Mutations in a nanobody designed against an anti-sigma factor antagonist

The target was an anti-sigma factor antagonist from Eubacteriales, possibly a single domain of the full protein.

Target sequence: MLNISKTQNGNPTILAVKGRLDTITSKKLADEFEELFKSGTNALIIDCASLNYLSSAGLRVLMMAQKRLSTTGGSLIIKNCSETVYEIFKTTGFTNIMQIMT

The design began as a 119-residue nanobody, numbered here sequentially along the chain.

Starting sequence: QVQLAETGGGLVQPGGARTLSCAASESLYRFVRTGWYRQAPGKPRELVAEIDIEGRTKYGDSLKGRFTISRDNAANTVNLQMNNLAPEDTALYYCNAQRNLFGRAQDYWGQGTQVTVSS

Predicted structure:
């Protein structure tokens, strides 16, 4: 189960993600990103305070968003990661390519 | 490469006011925080003010509410309003911007602008 809520609209837009980012739920996040990019969002913050699971499919969705924003001069920042989720970002090398605040 | 350019320094009389401006070569949205530091001769560099991407601010303890930081995302500038200046505020003022990459903070600095408070 994944719940996505927009806690701030505009630039930056802040999305709070709650639950699991897995093979099944990652499409929901990808669709939300596409809608935001169509509306002209150029600065995006993902609040991971309630994110308790992150799979390779979830990582791929985040990487695609980072690439999209980079090509338009925009930004993606991840915040409030649990220790477990942060270690996934660290071990997969995501801390080298995107901004992650704990 | 990120470049930060400070303007607004100069000579000011005690009790006076001055606004410093820092222009960034990239969007301010790409930094987790931006701010101002200062260094007087013979003293360590100290925090004056910082503002994060969400707009939350932090100030150095010695400023007694006299300084206000603001961010203009459209102009890509970080501004410092300084009021009621005193000789102890004489320093080289540096713009700073920070990213979090490679698991650690990456700091960028301007060349600095001198503020001199003298009668």
């Amino acid at each position: 189960m994944l719940n996505i809520s927009k806690t701030q609209n505009g630039n930056p837009t802040i999305l709070a993600v709650k639950g699991r980012l897995d093979t099944i739920t990652s499409k929901k996040l990808a669709d939300e990103f596409e809608e935001l990019f169509k509306s002209g969002t150029n600065a995006l913050i993902i609040d991971c305070a309630s994110l308790n699971y992150l799979s390779s499919a979830g990582l791929r969705v985040l990487m695609m968003a980072q690439k999209r924003l980079s090509t338009t001069g925009g930004s993606l920042i991840i915040k409030n990661c649990s220790e477990t989720v942060y270690e996934i970002f660290k071990t997969t090398g995501f801390t080298n390519i995107m901004q992650i605040m704990t | 490469q990120v470049q930060l350019a400070e303007t607004g320094g100069g000579l000011v009389q005690p009790g006076g006011a001055r606004t410093l401006s820092c222009a960034a070569s990239e969007s301010l949205y790409r930094f987790v925080r931006t701010g101002w530091y200062r260094q007087a001769p013979g003293k360590p560099r100290e925090l004056v003010a910082e503002i994060d991407i969400e707009g939350r601010t932090k100030y150095g303890d010695s400023l007694k509410g006299r300084f206000t930081i603001s961010r203009d995302n459209a102009a890509n500038t970080v501004n410092l309003q300084m009021n009621n200046l005193a000789p102890e505020d004489t320093a080289l003022y540096y713009c700073n911007a920070q990213r979090n990459l490679f698991g650690r903070a990456q700091d960028y600095w301007g060349q600095g602008t001198q503020v001199t408070v003298s009668s």

The site ran from the target's loop at Asn11 and Pro12, across strands carrying Ile45, Ile77 and Lys79, to the C-terminal stretch from Thr95 onward. CDR1 and CDR2 covered the strands, while CDR3 lay along the C-terminal stretch. Every structure and binding change described here came from computational prediction, and none was measured. Each trial was compared with the baseline, the best design up to that point.

Trial 1 made G103R in CDR3, where the glycine only grazed the target's Tyr86 and Thr95. The takeaway was that predicted binding deteriorated. The arginine merely brushed target Thr95 and Asn96, and the nanobody's Phe102 lost its backbone hydrogen bond to Thr95. The new side chain seemed to disturb the loop without finding a partner.

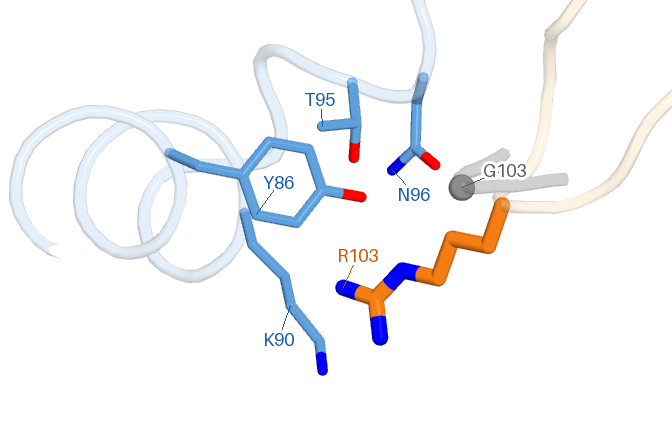
G103R near target Tyr86, Lys90, Thr95 and Asn96, with the old side chain gray, the new one orange and target residues blue. Each close-up shows one of several predicted models, with close polar atoms joined by dashes; only those that persist from model to model count as bonds in the text.

Trial 2 put G103S at the same lightly contacting position. Computed binding was much weaker, and the variant could not be placed on the target with confidence. Since even a small side chain was costly, this version of the loop may have relied on glycine's backbone freedom.

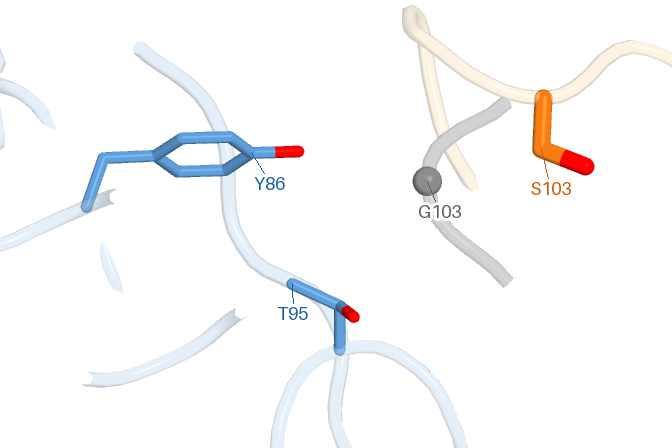
G103S laid onto the earlier design's pose, beside target Tyr86 and Thr95.

Trial 3 paired R30K in CDR1 with I53A in CDR2. Arg30 had hydrogen-bonded to the backbone of target Gly74, and Ile53 had packed against target Ile45 and Ile77. Relative to the baseline, the pair lowered predicted affinity. Lysine kept a main-chain bond to target Gln99 but lost the one to Gly74, and alanine hardly reached the isoleucines. Either loss could have been responsible.

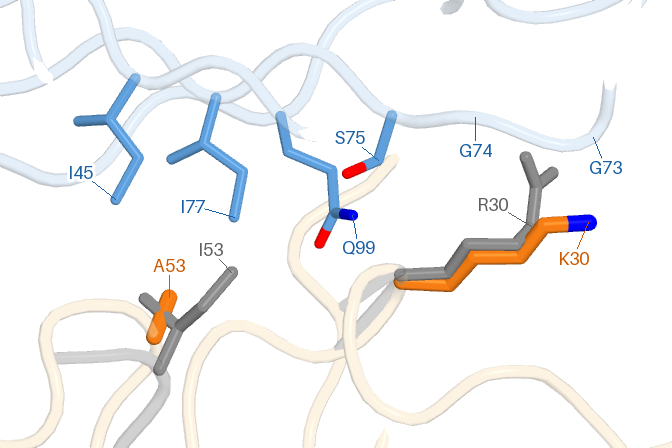
R30K and I53A with target Ile45, Gly74, Ile77 and Gln99.

Trial 4 tried G103D, again replacing the glycine that skimmed target Tyr86 and Thr95. The computed verdict was strongly detrimental, and no reliable pose emerged. With basic, neutral and acidic replacements all faring worse, loop shape seemed a likelier explanation than charge.

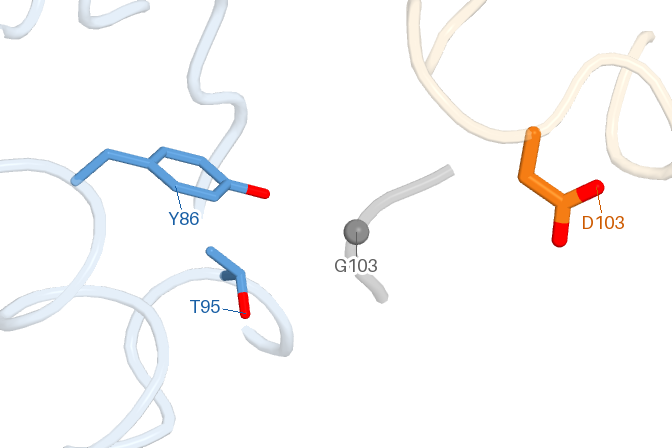
G103D laid onto the earlier design's pose, beside target Tyr86 and Thr95.

Trial 5 made R99S in CDR3, where the nanobody's arginine rested against the target's Gln99. Taken on its own, it appeared to disfavor predicted binding. Serine scarcely reached the glutamine, and the nanobody also lost Arg30's bond to target Gly74 and Ile53's packing on target Ile45. A long side chain here may have helped seat the other loops.

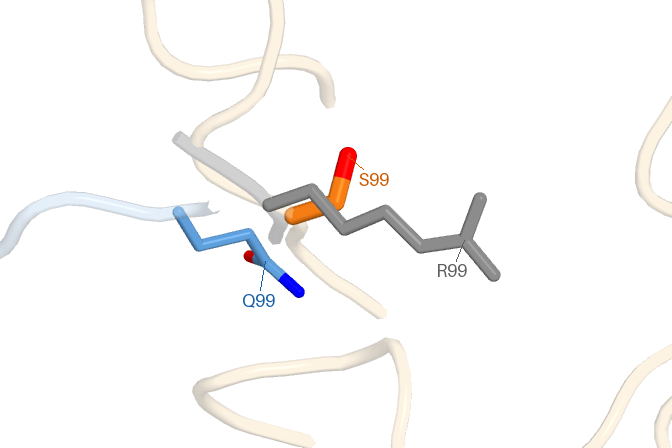
R99S beside target Gln99.

Trial 6 made N100Q in CDR3, where the asparagine's backbone hydrogen-bonded to target Gln99. Here the takeaway was that predicted binding improved. Glutamine kept that bond and added packing against target Met101, probably because its extra methylene extended its reach. This variant became the baseline.

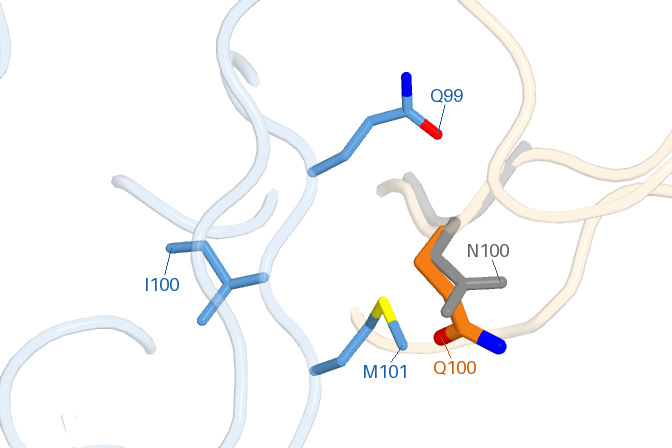
N100Q with target Gln99, Ile100 and Met101.

Trial 7 made Y29L in CDR1. The tyrosine had hydrogen-bonded to target Asn11 and packed against Asn11, Pro12 and Ala43. Computed binding was essentially unaltered. Leucine gave up that bond and the Pro12 contact but kept the other packing and a main-chain bond to target Ser75, which suggested that the aromatic ring was dispensable. The baseline kept tyrosine.

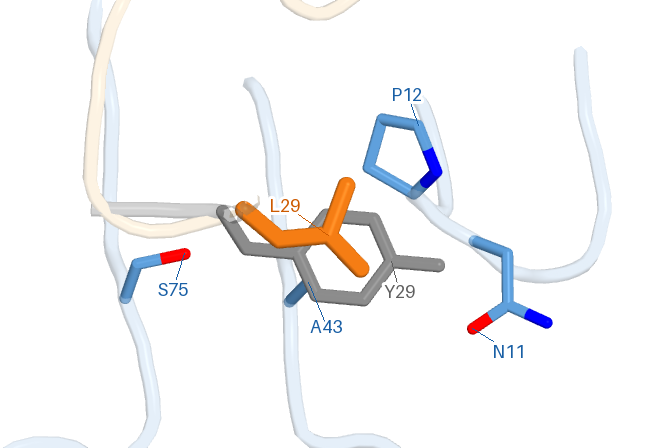
Y29L with target Asn11, Pro12, Ala43 and Ser75.

Trial 8 combined S27G and V32I in CDR1. Ser27 had just brushed target Gly73, and Val32 had packed against target Ile77 and Met101. Against the baseline, they lowered predicted affinity. Glycine made no lasting contact, isoleucine kept valine's partners, and the nanobody's Tyr29 slipped off target Pro12. Added flexibility or added bulk might have shifted the loop, but the two were not separated.

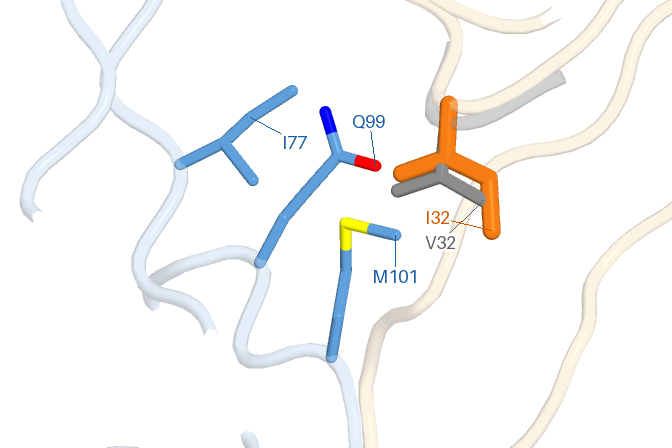
V32I with target Ile77, Gln99 and Met101.

Trial 9 made F102L in CDR3, where the phenylalanine packed against target Asn96 and shared a backbone hydrogen bond with Thr95. The modelled verdict was detrimental. Leucine kept both interactions, and although the nanobody's Tyr29 lost touch with target Pro12, the contacts offered no clear explanation.

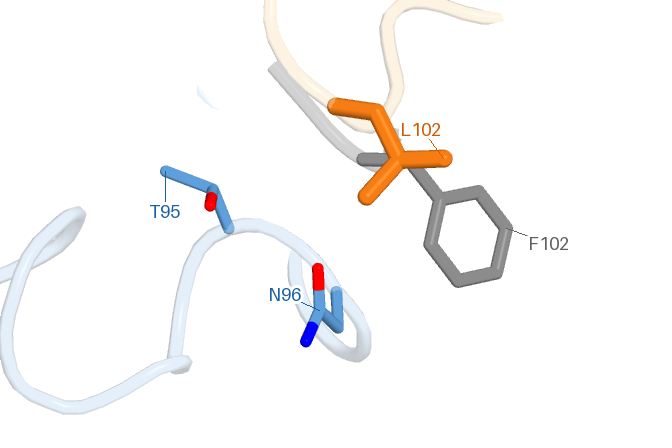
F102L with target Thr95 and Asn96.

Trial 10 combined L101Y and G103R in CDR3. Leu101 had packed along target Ile97, Met98 and Gln99, while Gly103 had lain lightly against target Tyr86 and Thr95. Taken together, they appeared to favor predicted binding, and both entered the baseline. Tyrosine packed on Met98 and Gln99, and arginine formed a salt bridge with target Glu83. The nanobody's Gln100 gained hydrogen bonds to target Ile100 and Thr102, while its Phe102 left Thr95 and Asn96. Arginine had been unfavorable in trial 1, so the loop probably now sat in a way that let it reach the acid.

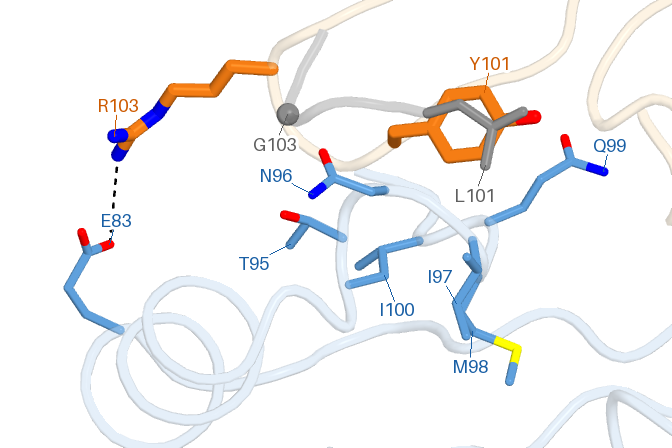
L101Y and G103R with target Glu83 and the stretch from Thr95 to Ile100.

Trial 11 made R99Q, Q100L and Y101H. Arg99 had leaned on target Gln99, Gln100 had engaged target Gln99 through Thr102, and Tyr101 had packed on target Met98 and Gln99. The takeaway was that predicted binding deteriorated sharply. The new glutamine kept arginine's contact, but leucine lost the bonds to target Ile100 and Thr102, and histidine only skimmed target Thr95 and Asn96. Lost hydrogen bonding and lost packing probably shared the cost.

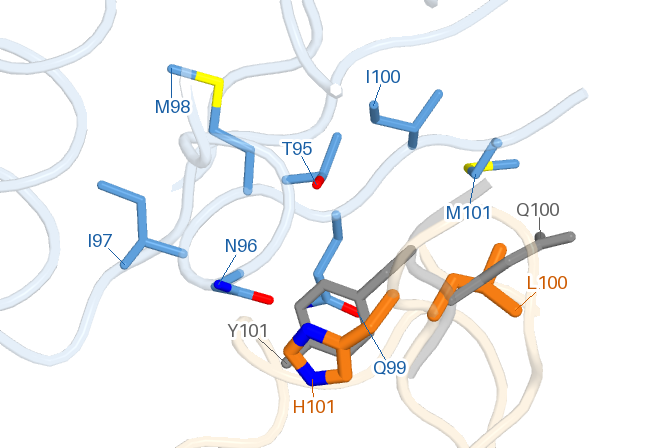
Q100L and Y101H along target Thr95 to Met101.

Trial 12 made I53V, Q100N and Y101L. Ile53 had packed against target Ile45 and Met101, while the nanobody's Gln100 and Tyr101 had held the target's Met98 to Thr102. Computed binding was much weaker. Valine packed on target Ile45 and Ile77, asparagine kept only its backbone bond to target Gln99, and leucine had no stable contact. The damage seemed concentrated in CDR3.

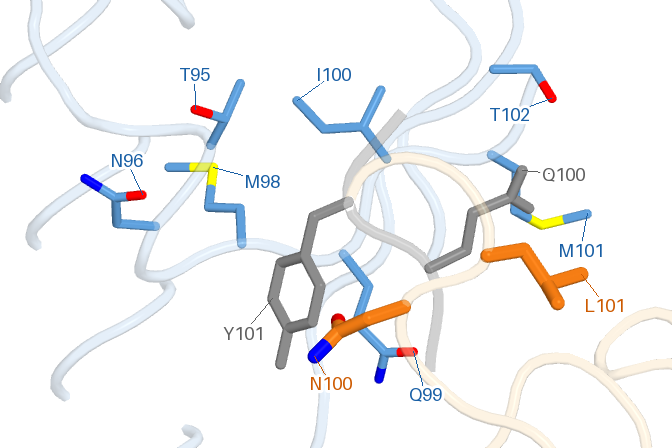
Q100N and Y101L with target Met98, Gln99, Ile100, Met101 and Thr102.

Trial 13 made Y101L alone, replacing the ring that lay against target Met98 and Gln99. Relative to the baseline, it greatly lowered predicted affinity. Leucine again found no lasting contact, and the nanobody's Gln100 lost its backbone bond to target Ile100. Leucine had packed here when position 103 was glycine, so the larger ring seemed necessary to hold the loop once it carried Arg103.

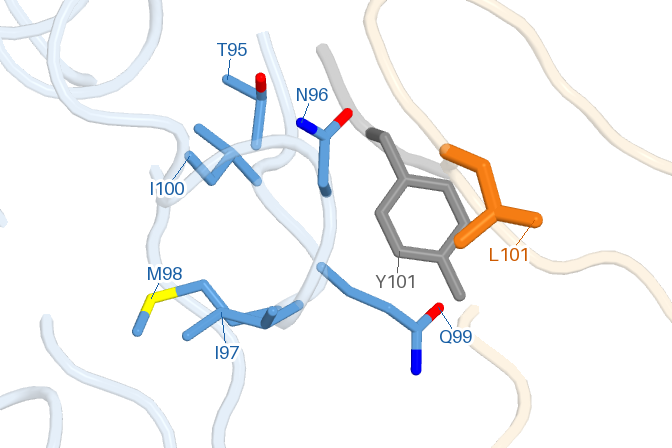
Y101L beside target Thr95 to Ile100.

Trial 14 made Y29E, Y101P and R103K. Tyr29 had covered target Asn11, Pro12 and Ala43, Tyr101 had packed on target Met98 and Gln99, and Arg103 had paired with target Glu83. The computed verdict was strongly detrimental, with no trustworthy placement of the nanobody. Proline could have distorted CDR3, and glutamate may have suited a largely nonpolar patch poorly, but no mutation could be singled out.

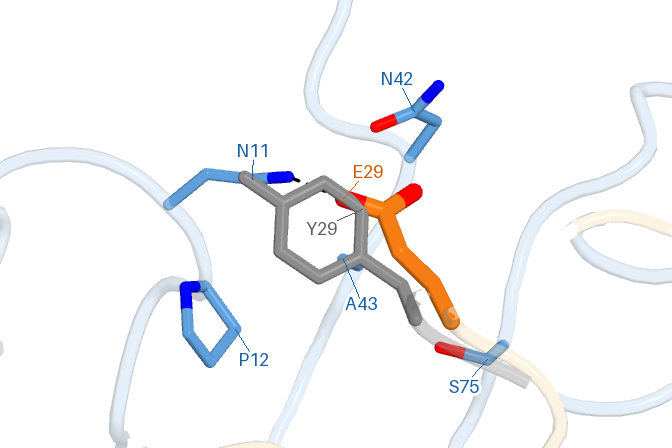
Y29E with target Asn11, Pro12, Ala43 and Ser75.

Trial 15 made R99K at the arginine resting on target Gln99. Taken on its own, it appeared neutral for predicted binding. Lysine kept the contact, which suggested that a long basic side chain was enough where serine had fallen short. The baseline kept arginine.

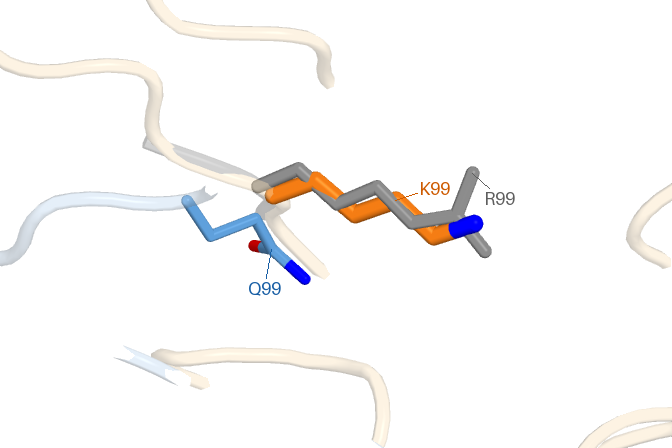
R99K beside target Gln99.

Trial 16 made F102N. The phenylalanine by then packed against target Tyr86, Ile100 and Thr102, with a backbone bond to Ile100. The takeaway was that predicted binding held steady. Asparagine hydrogen-bonded to target Thr95 and Asn96 instead, and the nanobody's Tyr101 spread onto Asn96 and Ile97, while its Gln100 lost contacts with target Ile100 and Met101. Gains and losses apparently cancelled, and the baseline stood.

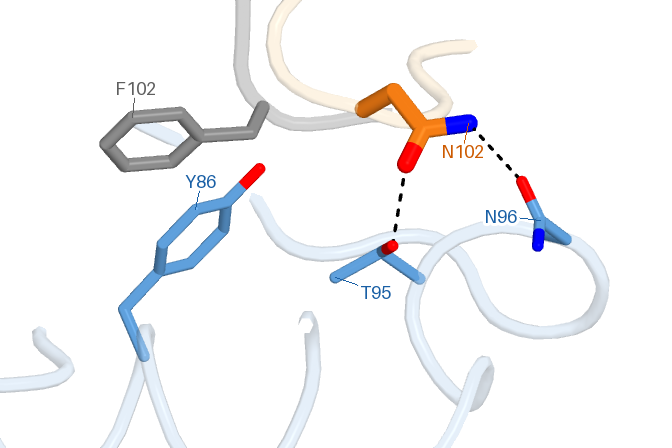
F102N with target Tyr86, Thr95 and Asn96, the old binder laid onto the new pose.

Trial 17 combined Y29L, E54D and F102N. Tyr29 had lain on target Asn11, Pro12 and Ala43, and Phe102 on target Tyr86, Ile100 and Thr102. Glu54, in CDR2, had packed on target Ile14 and formed a salt bridge with Lys79. Computed binding was tighter, and all three entered the baseline. Leucine and asparagine behaved as in their separate trials, aspartate kept the salt bridge without the packing, and the nanobody's Asp52 gained contact with target Met101. The shorter acid may have let CDR2 settle closer, but E54D was never tried alone, so the gain belonged to the combination.

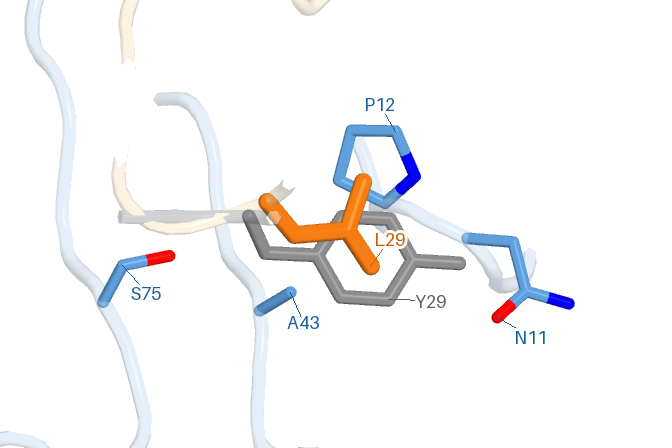
Y29L with target Asn11, Pro12, Ala43 and Ser75.

Trial 18 paired F31I in CDR1 with R99E. Phe31 had grazed target Ile77, and Arg99 had packed on target Gln99. Against the baseline, the pair lowered predicted affinity. Isoleucine made no stable contact, glutamate kept the packing, and the nanobody's Arg30 moved its hydrogen bond from target Gly74 to Gly73. Either the lost ring or the reversed charge might have displaced CDR1.

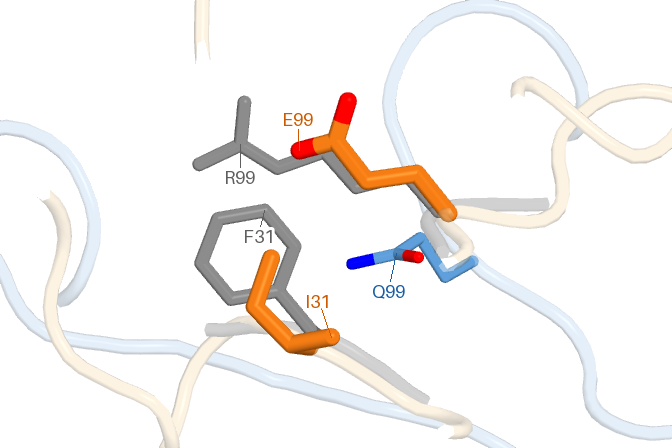
R99E and F31I, shown with target Gln99.

Trial 19 paired F31G with Y101L. Phe31 had lain at the edge of target Ile77, and Tyr101 had packed along target Asn96 to Gln99. The modelled verdict was strongly detrimental, and the pose was too uncertain to read. Y101L had already been costly alone, and glycine may also have loosened CDR1.

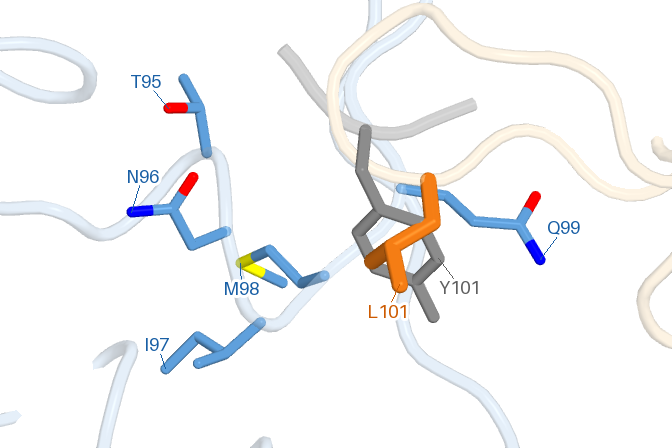
Y101L beside target Thr95 to Gln99.

The best design overall came from trial 17 and carried Y29L, E54D, N100Q, L101Y, F102N and G103R. It was predicted to bind far better than the starting nanobody, with a confidently modelled interface.

Final sequence: QVQLAETGGGLVQPGGARTLSCAASESLLRFVRTGWYRQAPGKPRELVAEIDIDGRTKYGDSLKGRFTISRDNAANTVNLQMNNLAPEDTALYYCNAQRQYNRRAQDYWGQGTQVTVSS

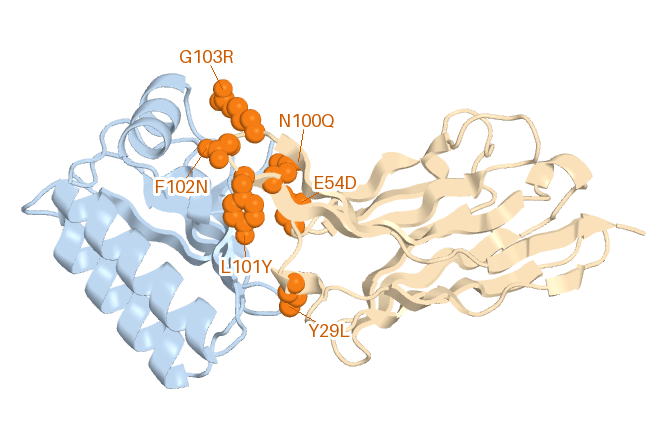
The final complex, with the target pale blue, the binder pale orange and side chains differing from the start as orange spheres.

The predictions favored a CDR3 fitted closely to the target's C-terminal stretch. That meant a long basic residue at nanobody position 99 against target Gln99, glutamine at 100 reaching target Thr102, and tyrosine at 101 along target Asn96 to Gln99. Arginine at 103 paired with target Glu83 but was favored only alongside that tyrosine. Position 102 accepted either phenylalanine or an asparagine bonded to target Thr95 and Asn96.

Across the strands, the best modelled design kept nanobody Val32 and Ile53 on the hydrophobic patch of target Ile45, Ile77 and Met101, an acid at 54 facing target Lys79, and Arg30 bonded to the backbone of target Gly74. Leucine or tyrosine served at 29, against target Asn11 and Ala43.

The predictions argued against serine at nanobody position 99, leucine at 102, and especially leucine at 101 once Arg103 was present. They also disfavored serine, aspartate or arginine at 103 in the starting loop. Replacing Arg30, Phe31, Val32 or Ile53 was unfavorable too, although those positions were only ever changed together with others.